The target is an HPt domain-containing protein.

Target sequence: MSKEETKIDVLLTTLWDRNLPLLRERLDTLDRAAAAAASGGHLPETLRSDALGIAHKLSGSLGMFGRHRGTEIAREMEAILRDMAPTDLPRLAVLAAELRSAVFPEG

Starting nanobody, numbered sequentially along the chain: EVQLVESGGGVVQPGRSLRLSCAASGFLSSGDYMHWVRQAPGKGLEWIGNINYEGFTNYNPSLKSLVTISRDDSTNTLYLQMNSLRAEDTAIYYCAKVTYSGTGDYSKIKGEYWGKGTLVTVSS

Backbone model:
């Protein structure tokens, strides 16, 4: 089944393109949080709170841009950032990399 | 057989608030979105925002402080609350449903359904 462009798709594509700088900034913040968590598990509270908010927002918004896998990754990152279980923290870096790939799938 | 019916439009004075309704046949499935879109006279479509099956809302950044989208699952009704209305908010307001299917990294659009619209006129 081939994808057809809808009126909503056109409007959302325009919105996506206009907000790419913000999206890139958000992904960079998630990368910083993942890196901090990997460095012995100390993640400053302000960075954790920012990253949690970003993960929450992306989990609810990426689906409308067709990034279904991105939605799932963001939800998992949100849960890890909320719970901060030590055994899950190393996974944040893997998820952050996968999220960027899911958001920008062009090779 | 998706049917969407908007209501609540009319003539309102600037500064007033208005709530539009969209009665929908059928419920949102996982991955579906309900949208509000408007078209001012002589202009193109402008996306207002949406709500997904879990109740998560997204808004056009230029409108986010002026509107609120909500849903009542018990009546299968979508709402658009608009505050501090201005003349530039005069438009036909549509609700739309987008359904998705597919697996893997990306969902594929299965269908796009629109109501007939409801006219809001903000007149001083």
């Amino acid at each position: 089944m081939s994808k057809e462009e809808t009126k909503i798709d056109v409007l959302l594509t325009t919105l996506w393109d206009r907000n790419l700088p913000l999206l890139r900034e958000r992904l960079d913040t998630l990368d910083r949080a993942a890196a901090a968590a990997a460095s012995g598990g100390h993640l400053p509270e302000t960075l954790r709170s920012d990253a949690l908010g970003i993960a929450h927002k992306l989990s609810g918004s990426l689906g409308m841009f067709g990034r279904h896998r991105g939605t799932e990754i963001a939800r998992e990152m949100e849960a890890i950032l909320r719970d901060m279980a030590p055994t899950d923290l190393p996974r944040l870096a893997v998820l952050a990399a996968e999220l960027r790939s899911a958001v920008f799938p062009e090779g | 057989e998706v049917q969407l019916v908007e209501s609540g439009g009319g003539v309102v004075q600037p500064g007033r608030s208005l709530r539009l309704s969209c009665a929908a046949s059928g419920f949102l499935s996982s991955g579906d979105y309900m949208h509000w879109v408007r078209q001012a006279p002589g202009k193109g479509l402008e996306w207002i925002g949406n709500i997904n099956y879990e109740g998560f809302t997204n808004y056009n950044p230029s409108l986010k402080s002026l509107v609120t989208i909500s849903r009542d699952d018990s009546t299968n009704t979508l709402y658009l609350q608009m505050n501090s209305l201005r003349a530039e908010d005069t438009a036909i307001y549509y609700c739309a449903k987008v359904t998705y299917s597919g697996t893997g990294d990306y969902s594929k659009i299965k269908g796009e359904y629109w109501g007939k619209g409801t006219l809001v006129t903000v007149s001083s």

All structures and binding outcomes here come from prediction, and none has been measured.

## Design 1

What happens when the starting nanobody, our first reference, takes Tyr53 to Arg, Phe56 to His and Tyr106 to Phe?

Prediction: It binds much more weakly, with no reliable pose. In the reference, Phe56 rests on target His56, Lys57 and Gly60, Tyr106 hydrogen-bonds to the target's Ala102 backbone, and Tyr53 grazes target Arg75. Lost contacts or repulsion between arginines could contribute.

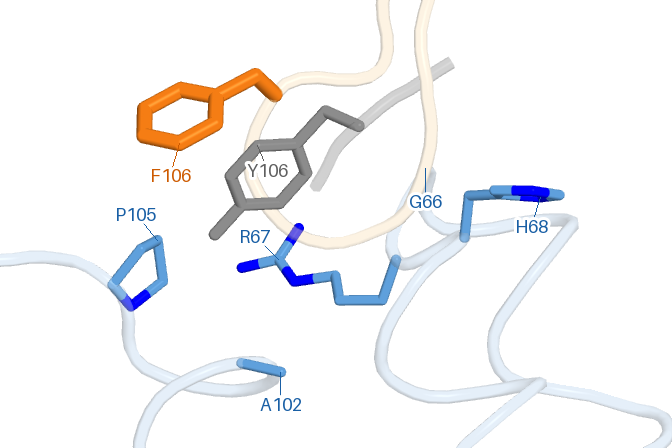
Binder Tyr106 to Phe, with the old side chain gray, the new one orange, and target residues including Gly66, Arg67 and Ala102 blue. These views use one predicted model apiece and draw its polar contacts as dashes; the text counts only contacts that most of the models share.

## Design 2

How does Tyr33 to Ile, in CDR1, fare on its own?

Prediction: This substitution greatly weakens binding, leaving the nanobody's placement uncertain. Tyr33 lies against target Gly63 and Met64 and hydrogen-bonds to the latter's backbone. Isoleucine, shorter and without a hydroxyl, probably cannot fill that role.

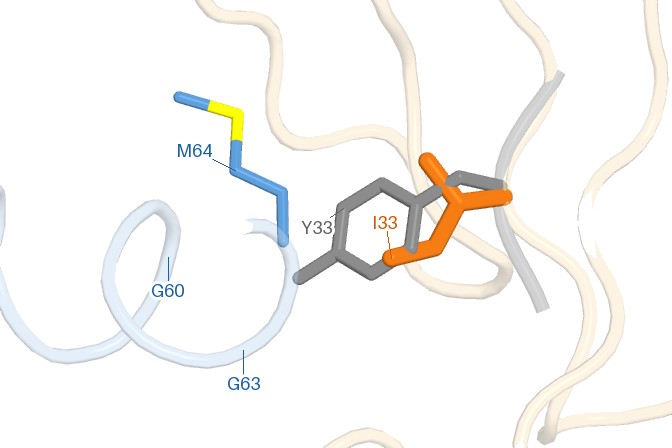
Binder Tyr33 to Ile beside target Gly60, Gly63 and Met64.

## Design 3

What follows from Asn52 to Trp, Phe56 to Gly and Glu112 to Tyr?

Prediction: The design is a far poorer binder and has no dependable pose. Glycine removes the Phe56 ring, and tryptophan adds bulk near target Gly60. Tyrosine replaces a carboxylate that accepts backbone hydrogen bonds from target Lys7 and Ile8. Any of these could be responsible.

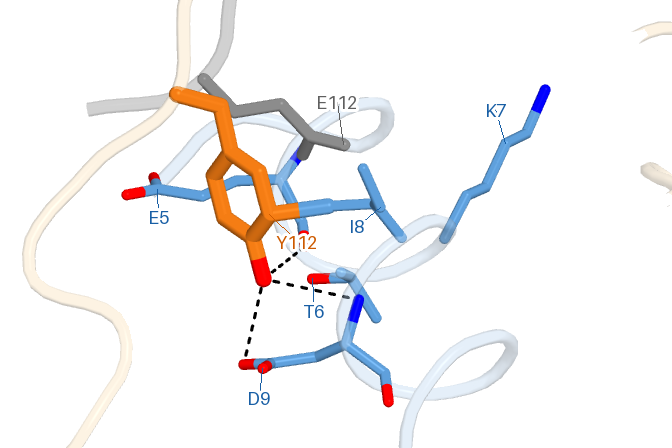
Binder Glu112 to Tyr beside target Thr6, Lys7 and Ile8.

## Design 4

What about Phe56 to Ser, Ala96 to Trp and Glu112 to Asp?

Prediction: Binding weakens sharply, and no convincing complex forms. Aspartate keeps the charge of Glu112 but may fall short of the target backbone. Serine lacks the packing surface of Phe56, while tryptophan may crowd target Ile8, which Ala96 only brushes.

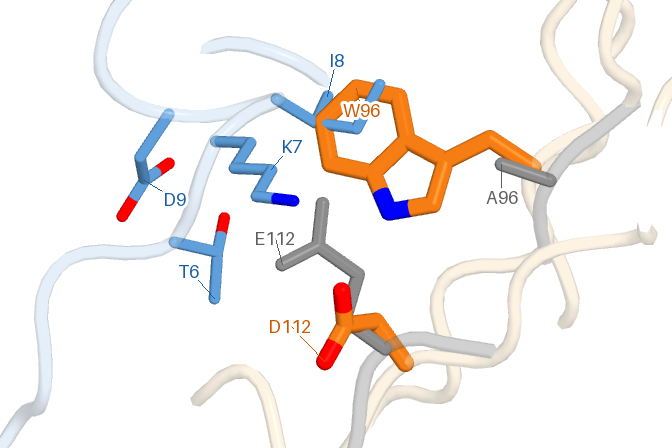
Binder Glu112 to Asp and Ala96 to Trp near target Lys7 and Ile8.

## Design 5

How do His35 to Ile, Asn58 to Ser and Ser107 to Gln affect binding?

Prediction: They weaken it. Position 35 shifts from target Ile8 to Met64, and Gln107 gains hydrogen bonds to target Gly66 and His68. Ser58 still touches target Ser61 but loses asparagine's Gly60 backbone bond and Met64 contact. Binder Tyr33 also loses its backbone bond, so the losses seem to outweigh the gains.

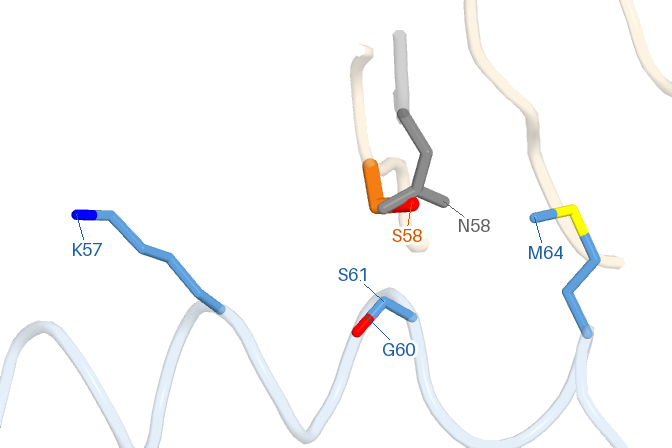
Binder Asn58 to Ser beside target Gly60, Ser61 and Met64.

## Design 6

Where do Tyr33 to Met, Tyr100 to Val and Tyr106 to Lys lead?

Prediction: The nanobody binds more weakly, without a settled pose. Tyr100 only skims target Met64, but Tyr33 and Tyr106 each supply ring packing and a bond to the target backbone. Losing these is a plausible cause.

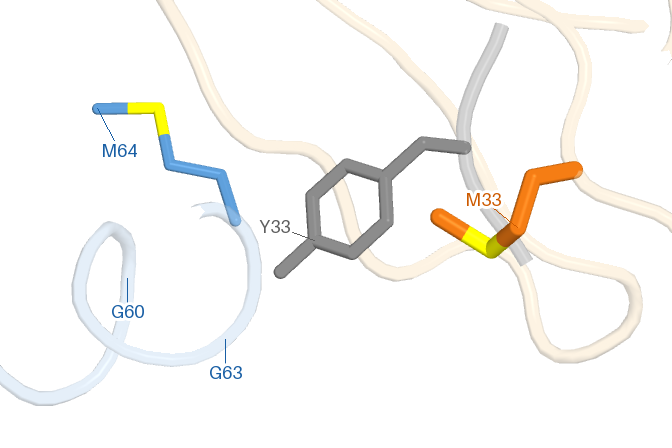
Binder Tyr33 to Met near target Gly60, Gly63 and Met64.

## Design 7

What is the effect of Asn50 to Arg, Asp105 to Tyr and Ile109 to Gln?

Prediction: The result is a poorer binder whose contacts cannot be assigned. The Asp105 salt bridge to target Arg69 is no longer possible, and a polar amide replaces the isoleucine against target Thr6 and Asp9. Arginine may also fit badly beside target Met64.

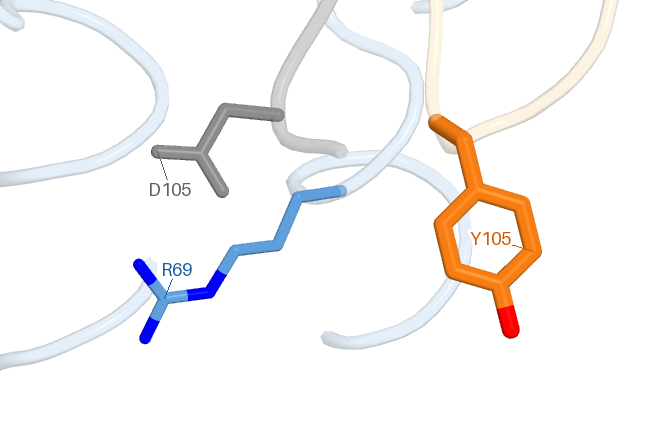
Binder Asp105 to Tyr beside target Arg69.

## Design 8

How does the nanobody respond to Phe56 to Ala, Ser107 to Asn and Lys108 to Trp?

Prediction: It binds far more weakly and cannot be placed reliably. Ser107 and Lys108 have little contact with the target, which casts suspicion on losing the Phe56 ring from the helix around target Gly60. That substitution is not tested alone, however.

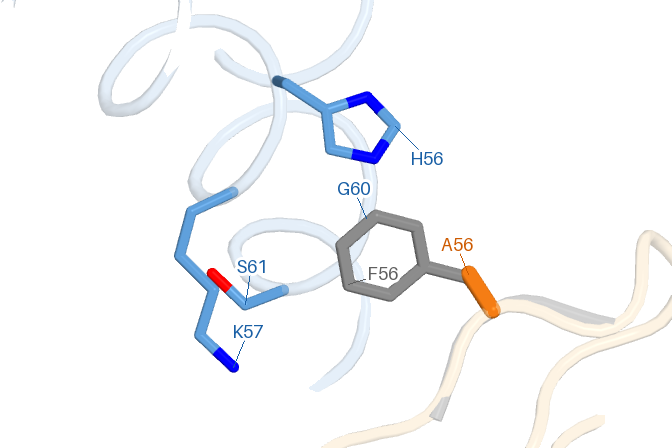
Binder Phe56 to Ala near target His56, Lys57 and Gly60.

## Design 9

What comes of Asp105 to Ile, Tyr106 to Phe and Glu112 to Gln, all in CDR3?

Prediction: Together they strengthen binding, and this design becomes the reference. Position 105 trades its salt bridge with target Arg69 for packing against Ala102. Phe106 stays on target Gly66 and Arg67 but gives up the Ala102 bond and Pro105 contact.

Gln112 keeps a backbone bond to target Ile8, loses the one to Lys7 and adds a bond to Asp9. A neutral amide may suit that acidic neighbor better than glutamate does, though no single substitution can take the credit.

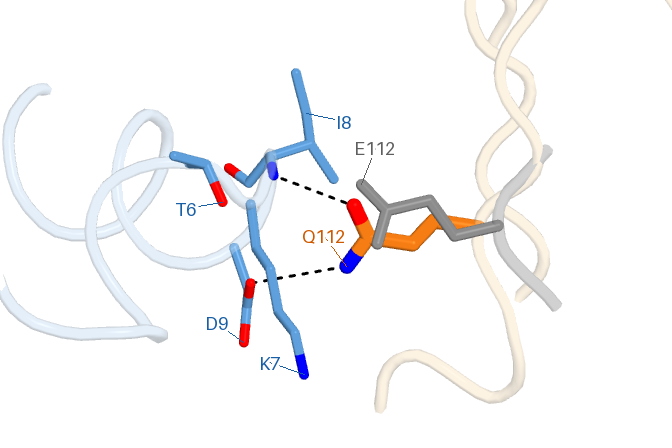
Binder Glu112 to Gln beside target Lys7, Ile8 and Asp9.

## Design 10

What does Gly104 to Arg do?

Prediction: Binding is essentially unchanged, and the reference stands. Gly104 scarcely reaches target Arg69, whereas arginine brings a like charge close to it. Binder Ile105 loses target Ala102 while binder Trp47 regains target Leu11, so the effects may offset each other.

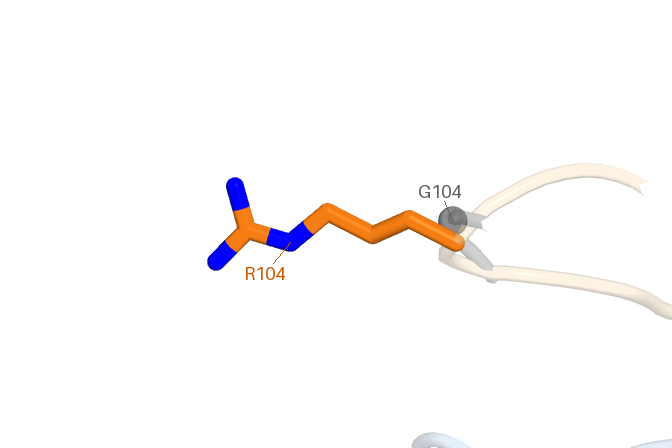
Binder Gly104 to Arg, with no target residue near enough to draw.

## Design 11

How do Tyr33 to Glu, Phe56 to Arg and Gln112 to Tyr fare together?

Prediction: They make a much poorer binder with no clear pose. Charged side chains replace the rings covering target Gly60, Gly63 and Met64, a surface that probably prefers flat, uncharged partners. The amide bonding to target Ile8 and Asp9 disappears too.

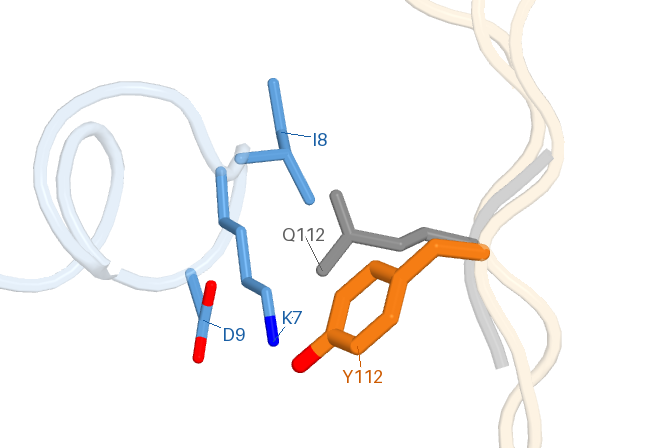
Binder Gln112 to Tyr near target Lys7, Ile8 and Asp9.

## Design 12

What if the only substitution is Asn58 to Tyr, in CDR2?

Prediction: Binding weakens greatly. Tyrosine reaches target Leu15 and retains Met64, but loses the Ser61 contact and the Gly60 backbone bond. Binder Tyr33 loses its own bond to Gly60 as well. A small, well-placed amide appears to matter more here than extra hydrophobic surface.

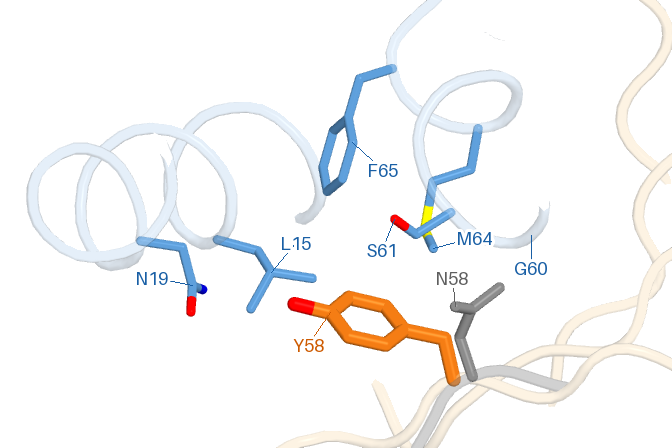
Binder Asn58 to Tyr among target Leu15, Gly60, Ser61 and Met64.

## Design 13

How does Gln112 to Tyr behave alone?

Prediction: The design binds much more weakly and lacks a trustworthy pose. This substitution is therefore damaging even without its companions from design 11. The rigid ring probably cannot reproduce glutamine's hydrogen bonds to target Ile8 and Asp9 in the space available.

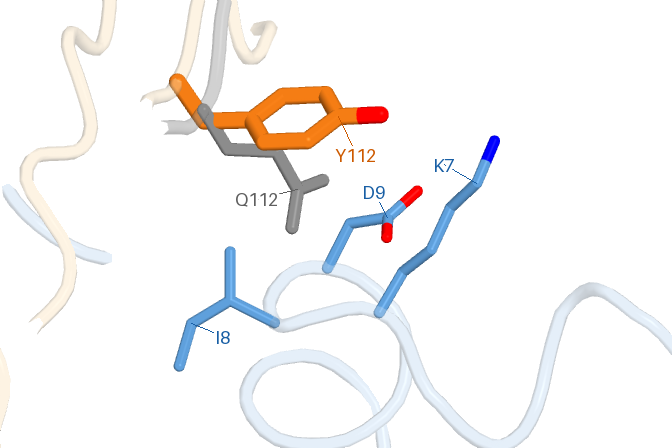
Binder Gln112 to Tyr beside target Lys7, Ile8 and Asp9.

## Design 14

And what of Gln112 to Val?

Prediction: Valine weakens binding, though less than tyrosine does. It sits against target Glu4, Glu5 and Ile8, but its side chain cannot make glutamine's hydrogen bonds. Packing alone seems an incomplete replacement.

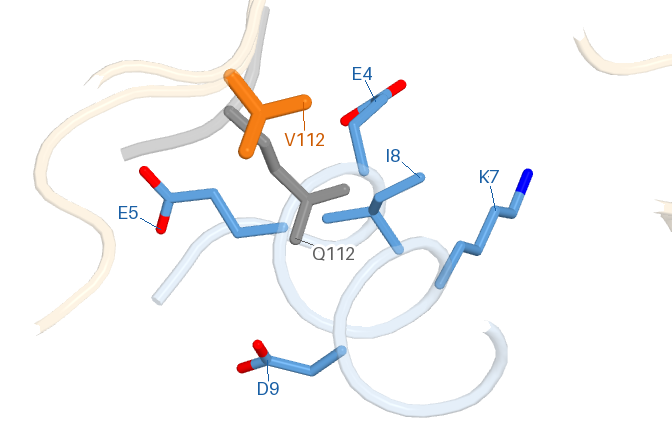
Binder Gln112 to Val near target Glu4, Glu5 and Ile8.

## Design 15

What happens with Glu54 to Asp, in CDR2?

Prediction: The nanobody binds more tightly and becomes the reference. Both acids form a salt bridge with target Arg75, and the shorter one may hold it with less loss of flexibility. Elsewhere, binder Ser107 gains a hydrogen bond to target His68, while binder Trp47 and Trp114 pick up target Leu11 and Lys7, respectively.

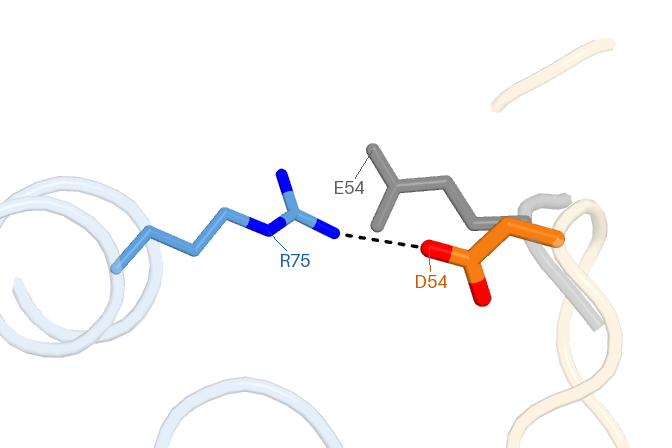
Binder Glu54 to Asp beside target Arg75.

## Design 16

What do Ser29 to Leu, Tyr53 to Pro and Tyr100 to Phe produce?

Prediction: They give a better binder, and all three carry forward. Phe100 keeps tyrosine's packing against target Met64, Gly66 and His68 without its bond to the Met64 backbone. Binder His35 also gains contact with that methionine. Positions 29 and 53 make no lasting target contact before or after, so the contacts do not clearly explain the gain.

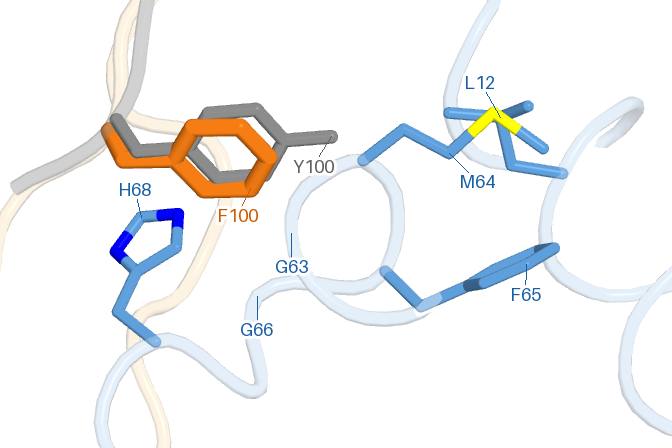
Binder Tyr100 to Phe among target Met64, Gly66 and His68.

## Design 17

How do Tyr33 to Gly, Ile105 to Arg and Ser107 to Thr compare with the reference?

Prediction: They weaken binding severely. Glycine abandons tyrosine's contacts with target Gly63, Met64 and His68, and Arg105 only grazes target Ala102. Thr107 still touches target Gly66 but loses the hydrogen bonds to it and His68. Design 2 makes position 33 a likely contributor.

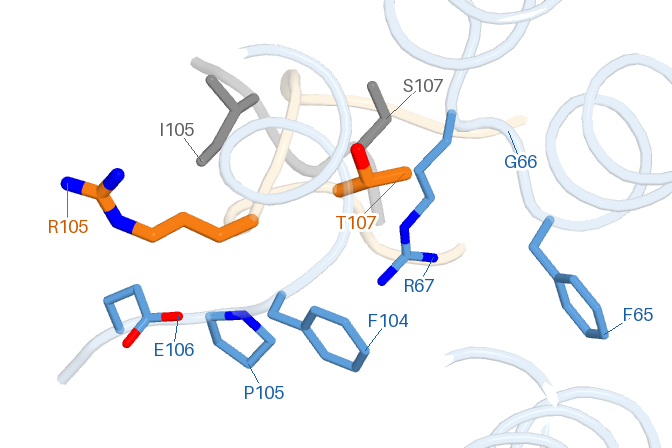
Binder Ile105 to Arg and Ser107 to Thr near target Gly66, Arg67 and Phe104.

## What the predictions favor

Design 16 is the best overall and is predicted to bind far more tightly than the start. It carries Ser29 to Leu, Tyr53 to Pro, Glu54 to Asp, Tyr100 to Phe, Asp105 to Ile, Tyr106 to Phe and Glu112 to Gln.

Final sequence: EVQLVESGGGVVQPGRSLRLSCAASGFLLSGDYMHWVRQAPGKGLEWIGNINPDGFTNYNPSLKSLVTISRDDSTNTLYLQMNSLRAEDTAIYYCAKVTFSGTGIFSKIKGQYWGKGTLVTVSS

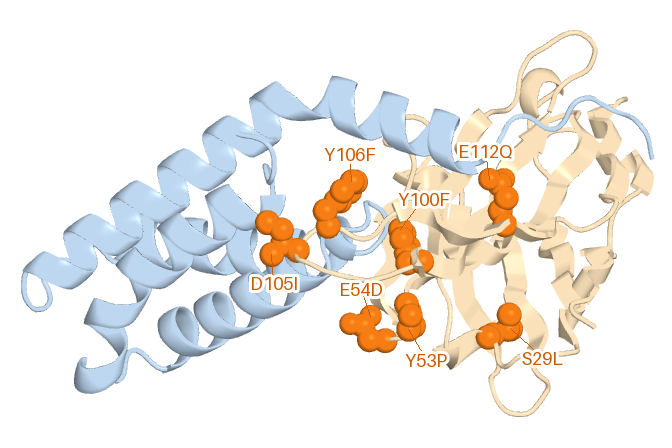
The final complex, with the target pale blue, the binder pale orange and side chains that differ from the start as orange spheres.

The predictions favor aromatic cover over the target surface from His56 to His68, supplied by binder Tyr33, Phe56, Phe100 and Phe106. Only Tyr33 is tested alone among these. Binder His35, Val37, Leu45, Trp47, Val98 and Trp114 meet the target's hydrophobic Ile8, Leu11, Leu12 and Leu15, though most go untested.

They also favor polar side chains of suitable length: amides at binder positions 58 and 112 for the target's Gly60 and Ile8 backbones, and aspartate at 54 for target Arg75. Binder Ser107 adds hydrogen bonds to target Gly66 and His68.

The substitutions to avoid are those that strip the ring from binder position 33, and probably 56, or exchange the amides at 58 and 112 for bulky or purely hydrophobic groups.